# Antibody substitutions against a MoaD/ThiS family protein

The target is a MoaD/ThiS family protein from Candidatus Bathyarchaeota archaeon.

Target sequence: MLARVVVRFFAWLREEIGVSEIVLDGLGSLADLLSDIRKSLGSRSGAIFEDDGSLRNNVVIAINNRIVSSERSFERISLRDGDIIDIMPLGSGG

Starting antibody Fv, numbered sequentially along each chain: VH: QVQLVQSGSELKKPGASVKVSCKASGYDFTDWATHWVRQAPGQGLEWMGWIFVLTGIPTYADDFKGRFVFSLDTSVSTAYLQISSLKAEDTAVYYCARSGDGGASFGYWGQGTLVTVSS VL: DIVMTQSPLSLPVTPGEPASISCKSSQSYLGNDFNYLLLAWYLQKPGQSPQLLIYWASTRASGVPDRFSGSGSGTDFTLKISRVEAEDVGVYYCKQAYMENAFGQGTKLEIK

Predicted starting complex, target first:
């Protein structure tokens, strides 16, 4: 089943990205989500991703207030309809 | 089996400080945000903000930027709410909460801590 | 700033009869097709902490009886109780979670 989700950006990421939130649908996994976000952001994707496509080590991702960015395999993290995905900087002052 | 157990009621004078604790059990405390909610006597619920354990970064609702400070002690799986320069209008029950299964909904609540501020 | 407005604020009900509570947001926050994703309902029974009843506007939380149902879209949401029981007494709150959480002012359900 493909999911419709809400992605929220926090702190200085909102200014770097240019929006506070986006709604995405047709997604199966967190890996699909991150791929779509990276493509959508184009040159601004460096705020969240390293050049090799991996997450920057100062970025935290939570699904429904549970942190998942330390997981080994994002393709195995299934998204569900209505999931709230928060993307936050680690250790940055507010 | 998720539990949030809060510290006992407090009676304070205006100008004092108070620190409310919220001890978590039954889950990996470092994986979840803790939210704080205020309820003044006879009034509705007000969201005060939240803090992620891993980042240690609090977010405050606009009305709670200033005298209200969220903090954590991961060694005892405990979140704290500190209120400085107490005013009579700070008299309320303060709840901690954790999200549940979807929609940023609050599935788990502490029992509440009454803080009374009177002269 | 999004304000959630409930009506009625006081709801006396005869046991066994239906009840209906309205919740309206002051503006759309994700777009009318998506606002429901952040809409939840809570019950606070006398002397107790709030408890989650409904999330995603219409999905019952675990353990919530099927006499409780939620519906709505856009900025208008409704909680219904098909047959009110004595243990349903308390204050009902809607809440949205867009950027900041905002609760409605509450609807006090009483047995008359």
């Amino acid at each position: 089943m493909l999911a419709r989700v809400v992605v929220r950006f926090f702190a200085w990421l909102r200014e770097e990205i240019g929006v506070s939130e986006i709604v995405l649908d047709g997604l199966g996994s967190l890996a699909d989500l991150l791929s779509d976000i990276r493509k959508s952001l184009g040159s601004r994707s460096g705020a969240i991703f390293e050049d090799d496509g991996s997450l920057r080590n100062n970025v935290v991702i939570a699904i429904n207030n549970r942190i998942v960015s330390s997981e080994r395999s994002f393709e195995r993290i299934s998204l569900r309809d209505g999931d709230i995905i928060d993307i936050m900087p680690l250790g940055s002052g507010g | 089996q998720v539990q949030l157990v809060q510290s006992g009621s407090e009676l304070k004078k205006p100008g004092a400080s108070v620190k409310v604790s919220c001890k978590a059990s039954g889950y990996d405390f470092t994986d979840w945000a803790t939210h704080w909610v205020r309820q003044a006597p006879g009034q509705g619920l007000e969201w005060m903000g939240w803090i992620f354990v891993l980042t240690g970064i609090p977010t405050y609702a606009d009305d709670f930027k200033g005298r209200f400070v969220f903090s954590l002690d991961t060694s005892v799986s405990t979140a704290y709410l500190q209120i400085s320069s107490l005013k009579a209008e700070d008299t309320a029950v303060y709840y901690c909460a954790r999200s549940g299964d979807g929609g940023a909904s609050f599935g788990y609540w502490g029992q509440g801590t009454l803080v009374t501020v009177s002269s | 700033d999004i304000v959630m407005t409930q009506s009625p604020l006081s709801l006396p009900v005869t046991p066994g009869e239906p009840a209906s509570i309205s919740c309206k947001s002051s503006q759309s926050y994700l777009g009318n097709d998506f606002n429901y994703l952040l809409l939840a309902w809570y019950l606070q029974k006398p002397g107790q902490s709030p408890q989650l009843l409904i999330y995603w506007a219409s999905t019952r939380a675990s353990g919530v009886p099927d006499r409780f149902s939620g519906s709505g879209s856009g900025t208008d949401f409704t909680l219904k109780i098909s047959r009110v029981e004595a243990e349903d007494v308390g204050v009902y709150y809607c809440k949205q979670a867009y950027m900041e959480n905002a609760f409605g002012q509450g609807t006090k359900l009483e047995i008359k």

All structures and binding outcomes here are computer predictions, not measurements.

## Light-chain L30D, G31D, M99E

The starting design has no reliable pose. Do acids in CDR-L1 and CDR-L3 help?

Prediction: This design scores below the start, which remains the running best. Its pose is also uncertain, so contacts cannot say why.

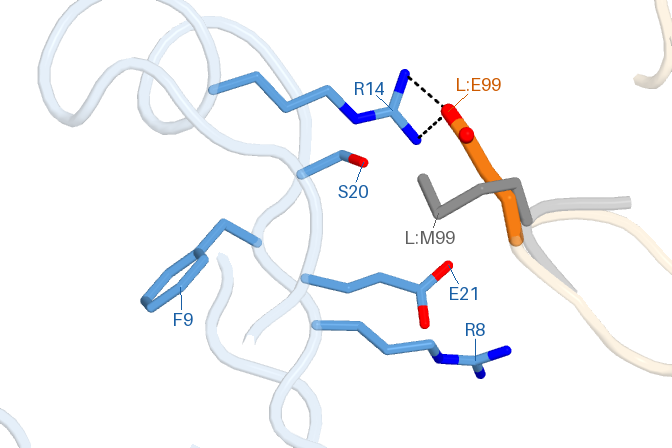
Light-chain M99E with target R8, R14 and E21 (old side chain gray, new orange, target blue). Throughout, dashed lines are the polar contacts of just the one model drawn; the text counts only contacts that most of the models share.

## Heavy-chain F52L; light-chain Y36L, L38F

These CDR-H2 and CDR-L1 residues have no dependable contacts. What does reshuffling hydrophobic side chains do?

Prediction: The design ranks worse, still without a trustworthy pose to explain it.

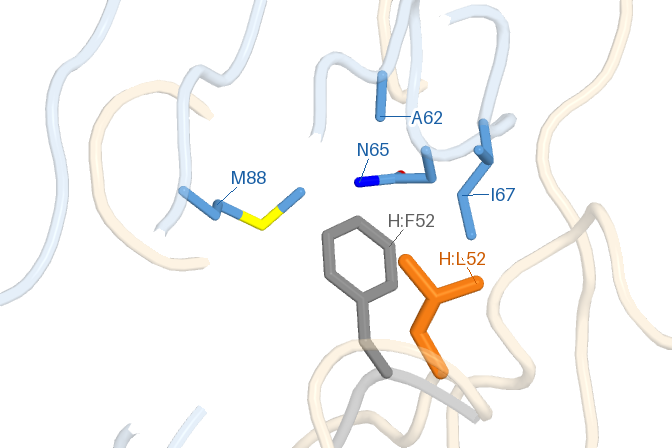
Heavy-chain F52L with target A62, N65, I67 and M88.

## Heavy-chain F52Y, T55I, A104P

Still without a settled pose, what follows from two CDR-H2 substitutions and a CDR-H3 proline?

Prediction: Predicted binding is greatly improved, giving a new running best. Y52 packs against target A62, N65, I67 and M88, I55 against M88, and P104 against I84. Together they probably anchor the antibody on this largely hydrophobic surface.

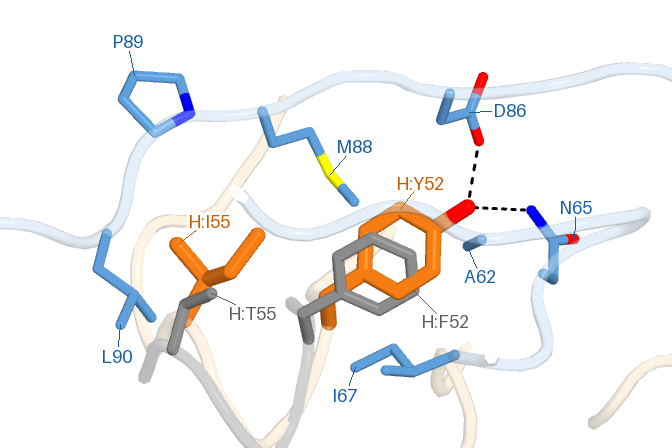
Heavy-chain F52Y and T55I with target N65, I67, D86 and M88.

## Heavy-chain Y52W, G102A; light-chain F34L, L37H

Y52 holds that patch, CDR-H3 G102 has no steady contact, and CDR-L1 F34 and L37 touch target R4 and G82 respectively. How does this set fare?

Prediction: It scores below the running best. W52 keeps the same partners, L34 and H37 both reach target D81, and H37 hydrogen-bonds to its backbone. These gains leave the decline unexplained.

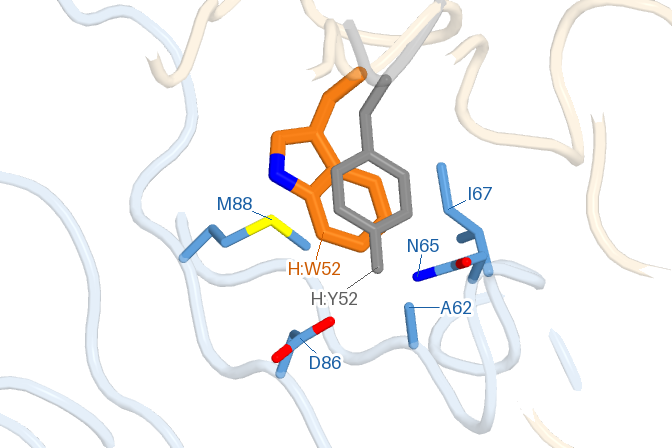
Heavy-chain Y52W with target A62, N65, I67 and M88.

## Heavy-chain D31E, P58T; light-chain M99E

CDR-H1 D31 shares a backbone hydrogen bond with target I67, CDR-H2 P58 lacks steady contact, and M99 lies against target R8. Do these substitutions help?

Prediction: The design ranks better and is carried forward. E31 keeps the backbone bond and adds a salt bridge to target R66, plausibly through its longer reach. T58 and E99 make no steady contact.

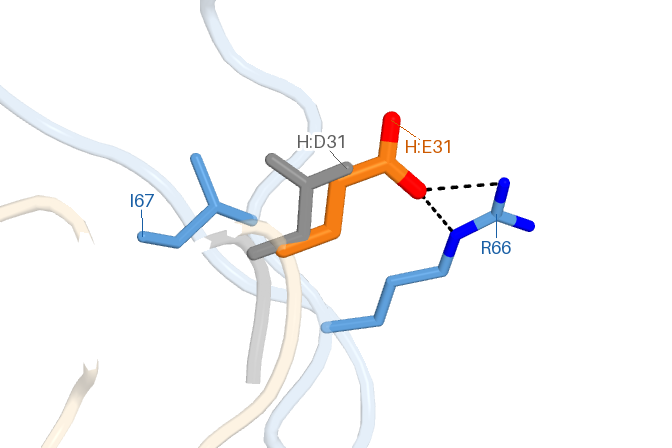
Heavy-chain D31E with target R66 and I67.

## Light-chain L30N

L30 in CDR-L1 rests on target V6 and V23. What happens with a polar amide here?

Prediction: Binding is less likely, by the model, so leucine stays. N30 retains only V23, suggesting that leucine suits these valines better.

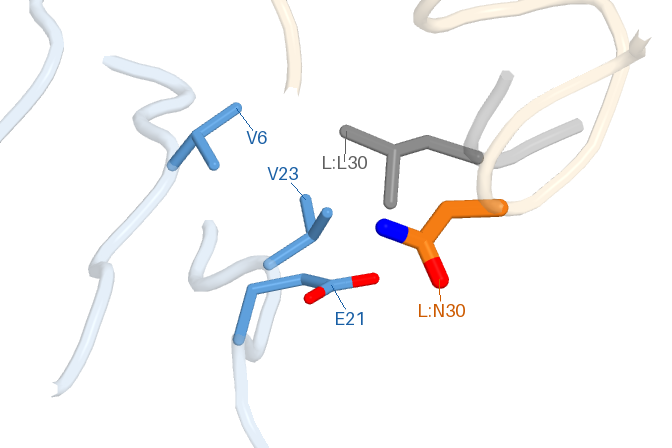
Light-chain L30N with target V6, E21 and V23.

## Light-chain G31D, N32D, F34I, A97D

G31 and N32 lack steady contacts, F34 covers target R4, V5, V6 and V23, and CDR-L3 A97 grazes target I84. How do three acids and a smaller hydrophobe fare?

Prediction: This design scores above the running best and replaces it. D31 forms a salt bridge with target R4, a plausible contributor. I34 loses only V5, while D32 and D97 gain nothing.

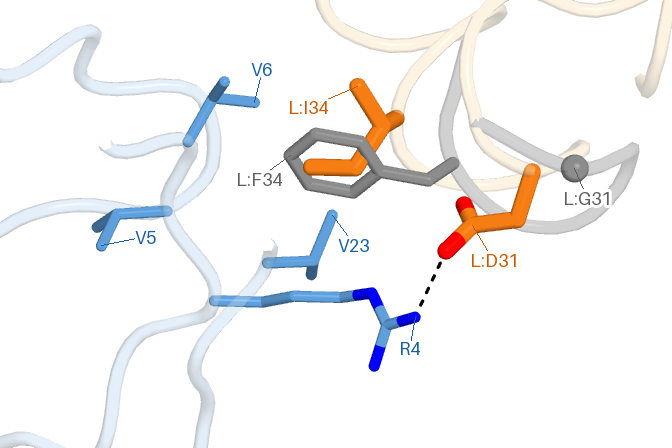
Light-chain F34I and G31D with target R4, V5, V6 and V23.

## Heavy-chain I55F, G103K; light-chain L37V

I55 contacts target V60, M88 and L90, CDR-H3 G103 brushes N64, and L37 meets D81 and G82. Does resizing them help?

Prediction: Predicted binding is reduced. F55 loses M88, the shorter V37 loses steady contact, and K103 adds nothing. Poorer packing may be responsible.

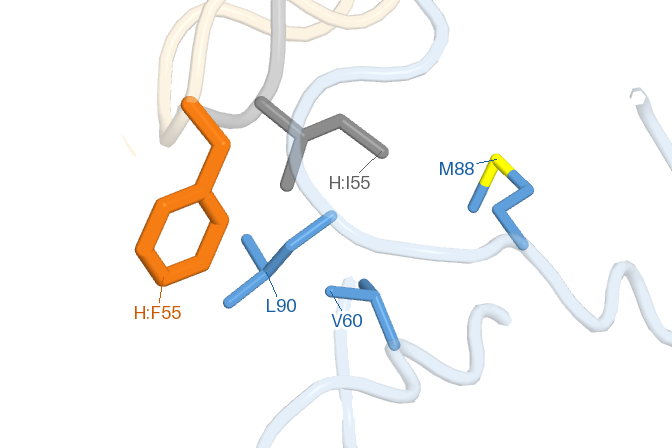
Heavy-chain I55F with target V60, M88 and L90.

## Light-chain Y98S

Y98 in CDR-L3 only skims target R8. What does removing its ring do?

Prediction: The design ranks better and becomes the running best. S98 also just skims R8, so contacts do not explain the gain.

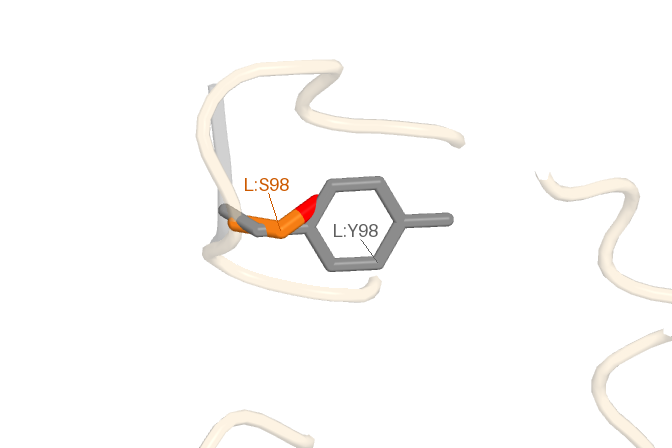
Light-chain Y98S, with no target residue close enough to draw.

## Heavy-chain Y52F, I55L, G103T; light-chain E99D

In the running best, Y52 hydrogen-bonds to target N65 and D86, and E99 forms a salt bridge with R14 near the like-charged E21. I55 and G103 sit as before. Are modest substitutions tolerated?

Prediction: The model finds binding less likely. F52 keeps its packing but loses both hydrogen bonds, and the shorter D99 loses R14 while staying near E21. Either could matter; L55 and T103 keep their predecessors' contacts.

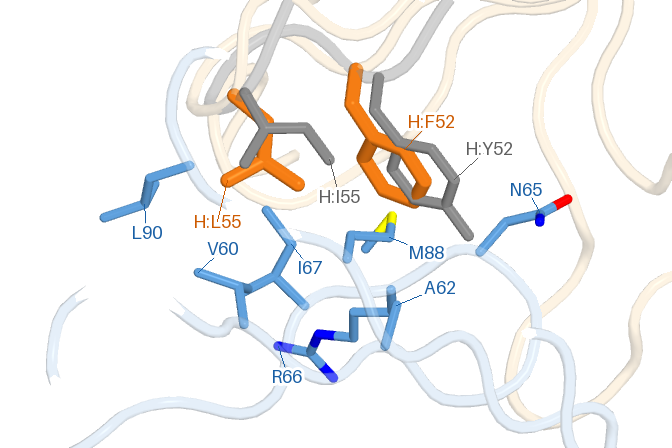
Heavy-chain Y52F and I55L with target V60, N65, I67 and M88.

## Heavy-chain D28T, S99A; light-chain D33L

CDR-H1 D28 lacks steady contact, CDR-H3 S99 hydrogen-bonds to target N65 and the N64 backbone, and CDR-L1 D33 grazes target R4. What does reducing polarity do?

Prediction: Predicted binding is essentially unchanged, and the running best stands. A99 and heavy-chain W32 pack against target N65, and L33 against R4, perhaps offsetting the lost bonds.

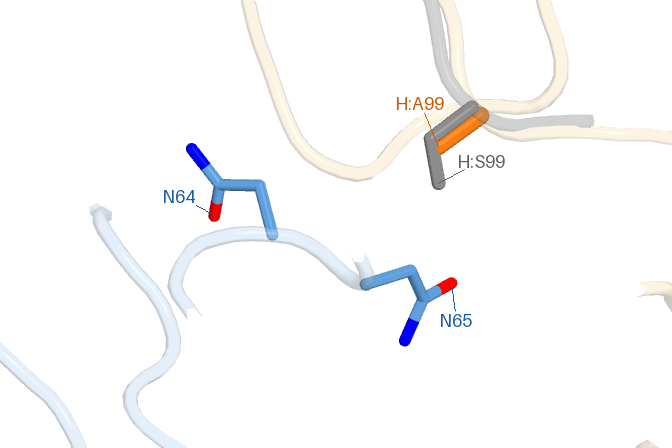
Heavy-chain S99A with target N64 and N65.

## Heavy-chain Y52F, G100D; light-chain L30D, D33L

Y52 bonds to target N65 and D86, L30 touches V6, E21 and V23, D33 grazes R4, and CDR-H3 G100 has no steady partner. How does this combination rank?

Prediction: It ranks worse. L33 packs against R4 and D100 finds no partner. F52 loses its hydrogen bonds and D30 its packing, both plausible costs.

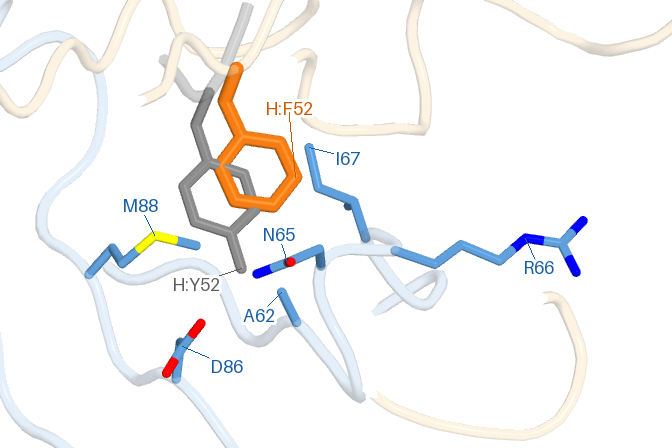
Heavy-chain Y52F with target N65, I67, D86 and M88.

## Light-chain D33L

D33 makes only glancing contact with target R4. What does leucine do alone?

Prediction: The design scores about level and is not kept. L33 packs against R4, apparently to little benefit.

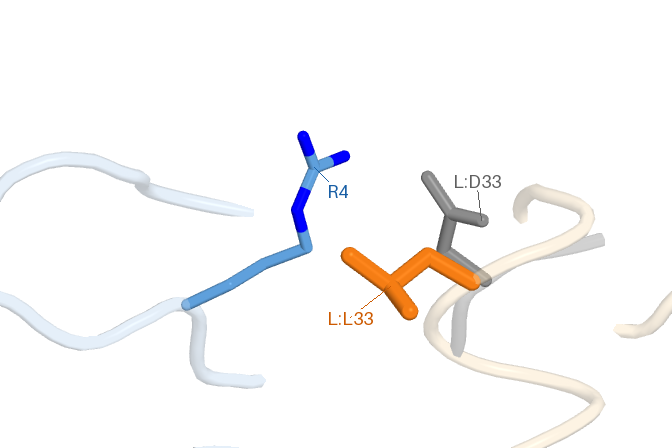
Light-chain D33L with target R4.

## Heavy-chain S99A

S99 hydrogen-bonds to target N64 and N65. Does its hydroxyl matter?

Prediction: Binding is about as likely, by the model, and serine stays. A99 only brushes both residues, while heavy-chain W32 gains contact with N65. The bonds seem dispensable.

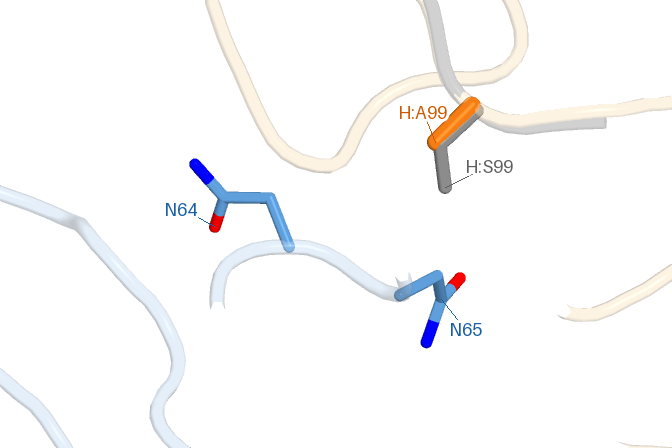
Heavy-chain S99A with target N64 and N65.

## Heavy-chain W50H, Y52V; light-chain E99Y

CDR-H2 W50 lies against target F10, Y52 holds the patch around N65, and E99 pairs with R14. What does redistributing the aromatic rings do?

Prediction: The design scores far below the running best. H50 loses F10, and V52 keeps only I67 and M88, without hydrogen bonds. Y99 reaches F10 and hydrogen-bonds to R14, but the CDR-H2 losses probably outweigh this.

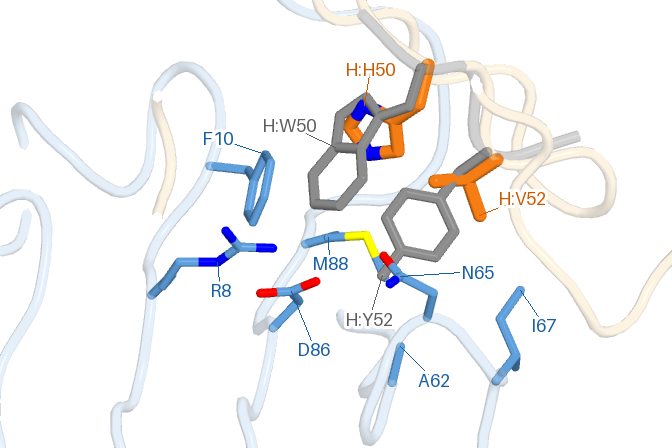
Heavy-chain Y52V and W50H with target F10, N65, D86 and M88.

## Heavy-chain S99A; light-chain A57G, E100D

S99 bonds to target N64 and N65, while CDR-L2 A57 and CDR-L3 E100 have no steady partners. Does trimming all three matter?

Prediction: Predicted binding barely moves, so nothing is carried forward. A99 again loses the bonds, and G57 and D100 gain no contacts.

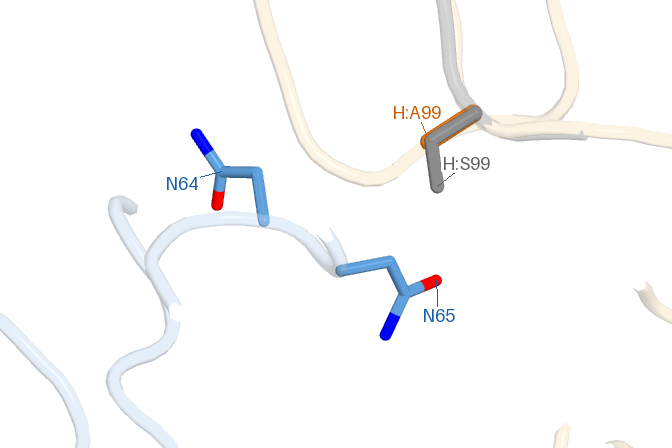
Heavy-chain S99A with target N64 and N65.

## Heavy-chain Y52F, G103P, P104A; light-chain D97N

Y52 bonds to target N65 and D86, P104 packs against N64 and I84, and G103 and D97 graze N64 and I84 respectively. What follows when the proline shifts and these groups change?

Prediction: The design ranks far worse. F52 loses its hydrogen bonds, A104 only brushes the target, and several light-chain contacts vanish. Moving the rigid proline may reshape CDR-H3, though its effect is not isolated.

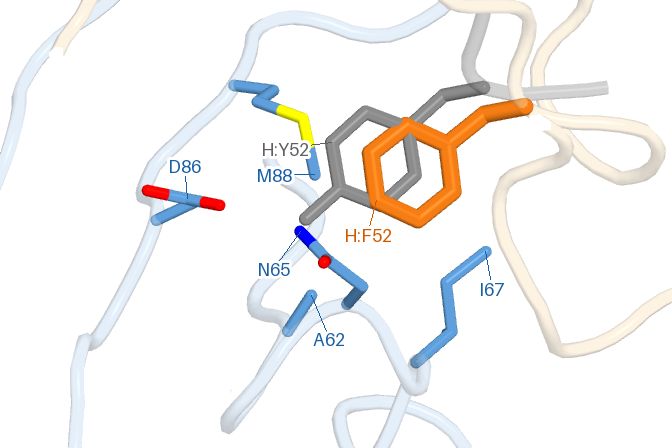
Heavy-chain Y52F with target N65, I67, D86 and M88.

## Heavy-chain I55T, G102T; light-chain L30E, E99P

I55 covers target V60, M88 and L90, G102 skims R80, L30 touches V6, E21 and V23, and E99 pairs with R14. How do these replacements fare?

Prediction: The design scores about the same and is not adopted. T55 loses L90, E30 its packing and P99 the salt bridge. New packing by light-chain Y29 on target V6, and D31 and D33 on R4, may compensate.

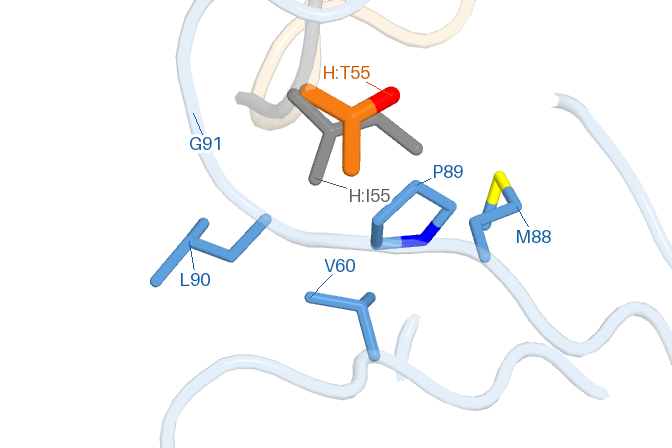
Heavy-chain I55T with target V60, M88 and L90.

## What the predictions favor

The overall best design ranks far better than the start and has a confidently modelled interface. It carries heavy-chain D31E, F52Y, T55I, P58T and A104P, and light-chain G31D, N32D, F34I, A97D, Y98S and M99E.

Its sequence: VH: QVQLVQSGSELKKPGASVKVSCKASGYDFTEWATHWVRQAPGQGLEWMGWIYVLIGITTYADDFKGRFVFSLDTSVSTAYLQISSLKAEDTAVYYCARSGDGGPSFGYWGQGTLVTVSS VL: DIVMTQSPLSLPVTPGEPASISCKSSQSYLDDDINYLLLAWYLQKPGQSPQLLIYWASTRASGVPDRFSGSGSGTDFTLKISRVEAEDVGVYYCKQDSEENAFGQGTKLEIK

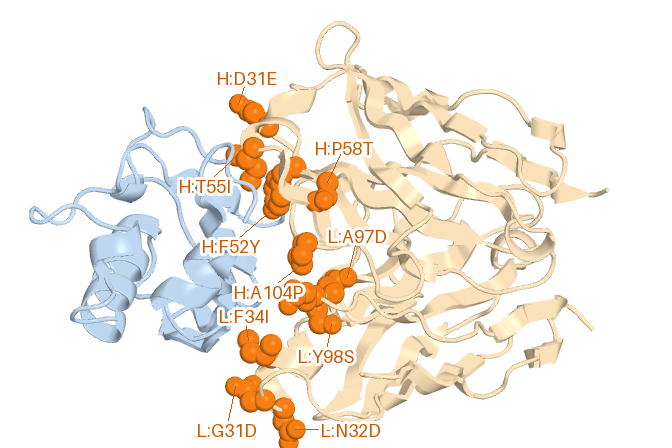
The final complex, target pale blue and binder pale orange, with side chains that differ from the start as orange spheres.

On the heavy chain, the predictions favor tyrosine at 52, whose ring packs on target A62, I67 and M88 and whose hydroxyl allows bonds to N65 and D86. They also favor tryptophan at 50 against target F10, isoleucine at 55 against V60, M88 and L90, and proline at 104 against N64 and I84.

On the light chain, they favor aliphatic residues at 30 and 34 over target V6 and V23, leucine at 37 beside G82, and serine over tyrosine at 98. Heavy-chain E31 and light-chain D31 and E99 supply acids for target R66, R4 and R14 respectively. Most of these preferences come from combined substitutions, so individual credit is uncertain.

Heavy-chain 99 and light-chain 33 tolerate the substitutions tried, and one combination absorbs losses at heavy-chain 55 and light-chain 30 and 99. The predictions argue against asparagine at light-chain 30, against shrinking heavy-chain W50 or shifting P104, and above all against replacing Y52: every design that does so ranks worse.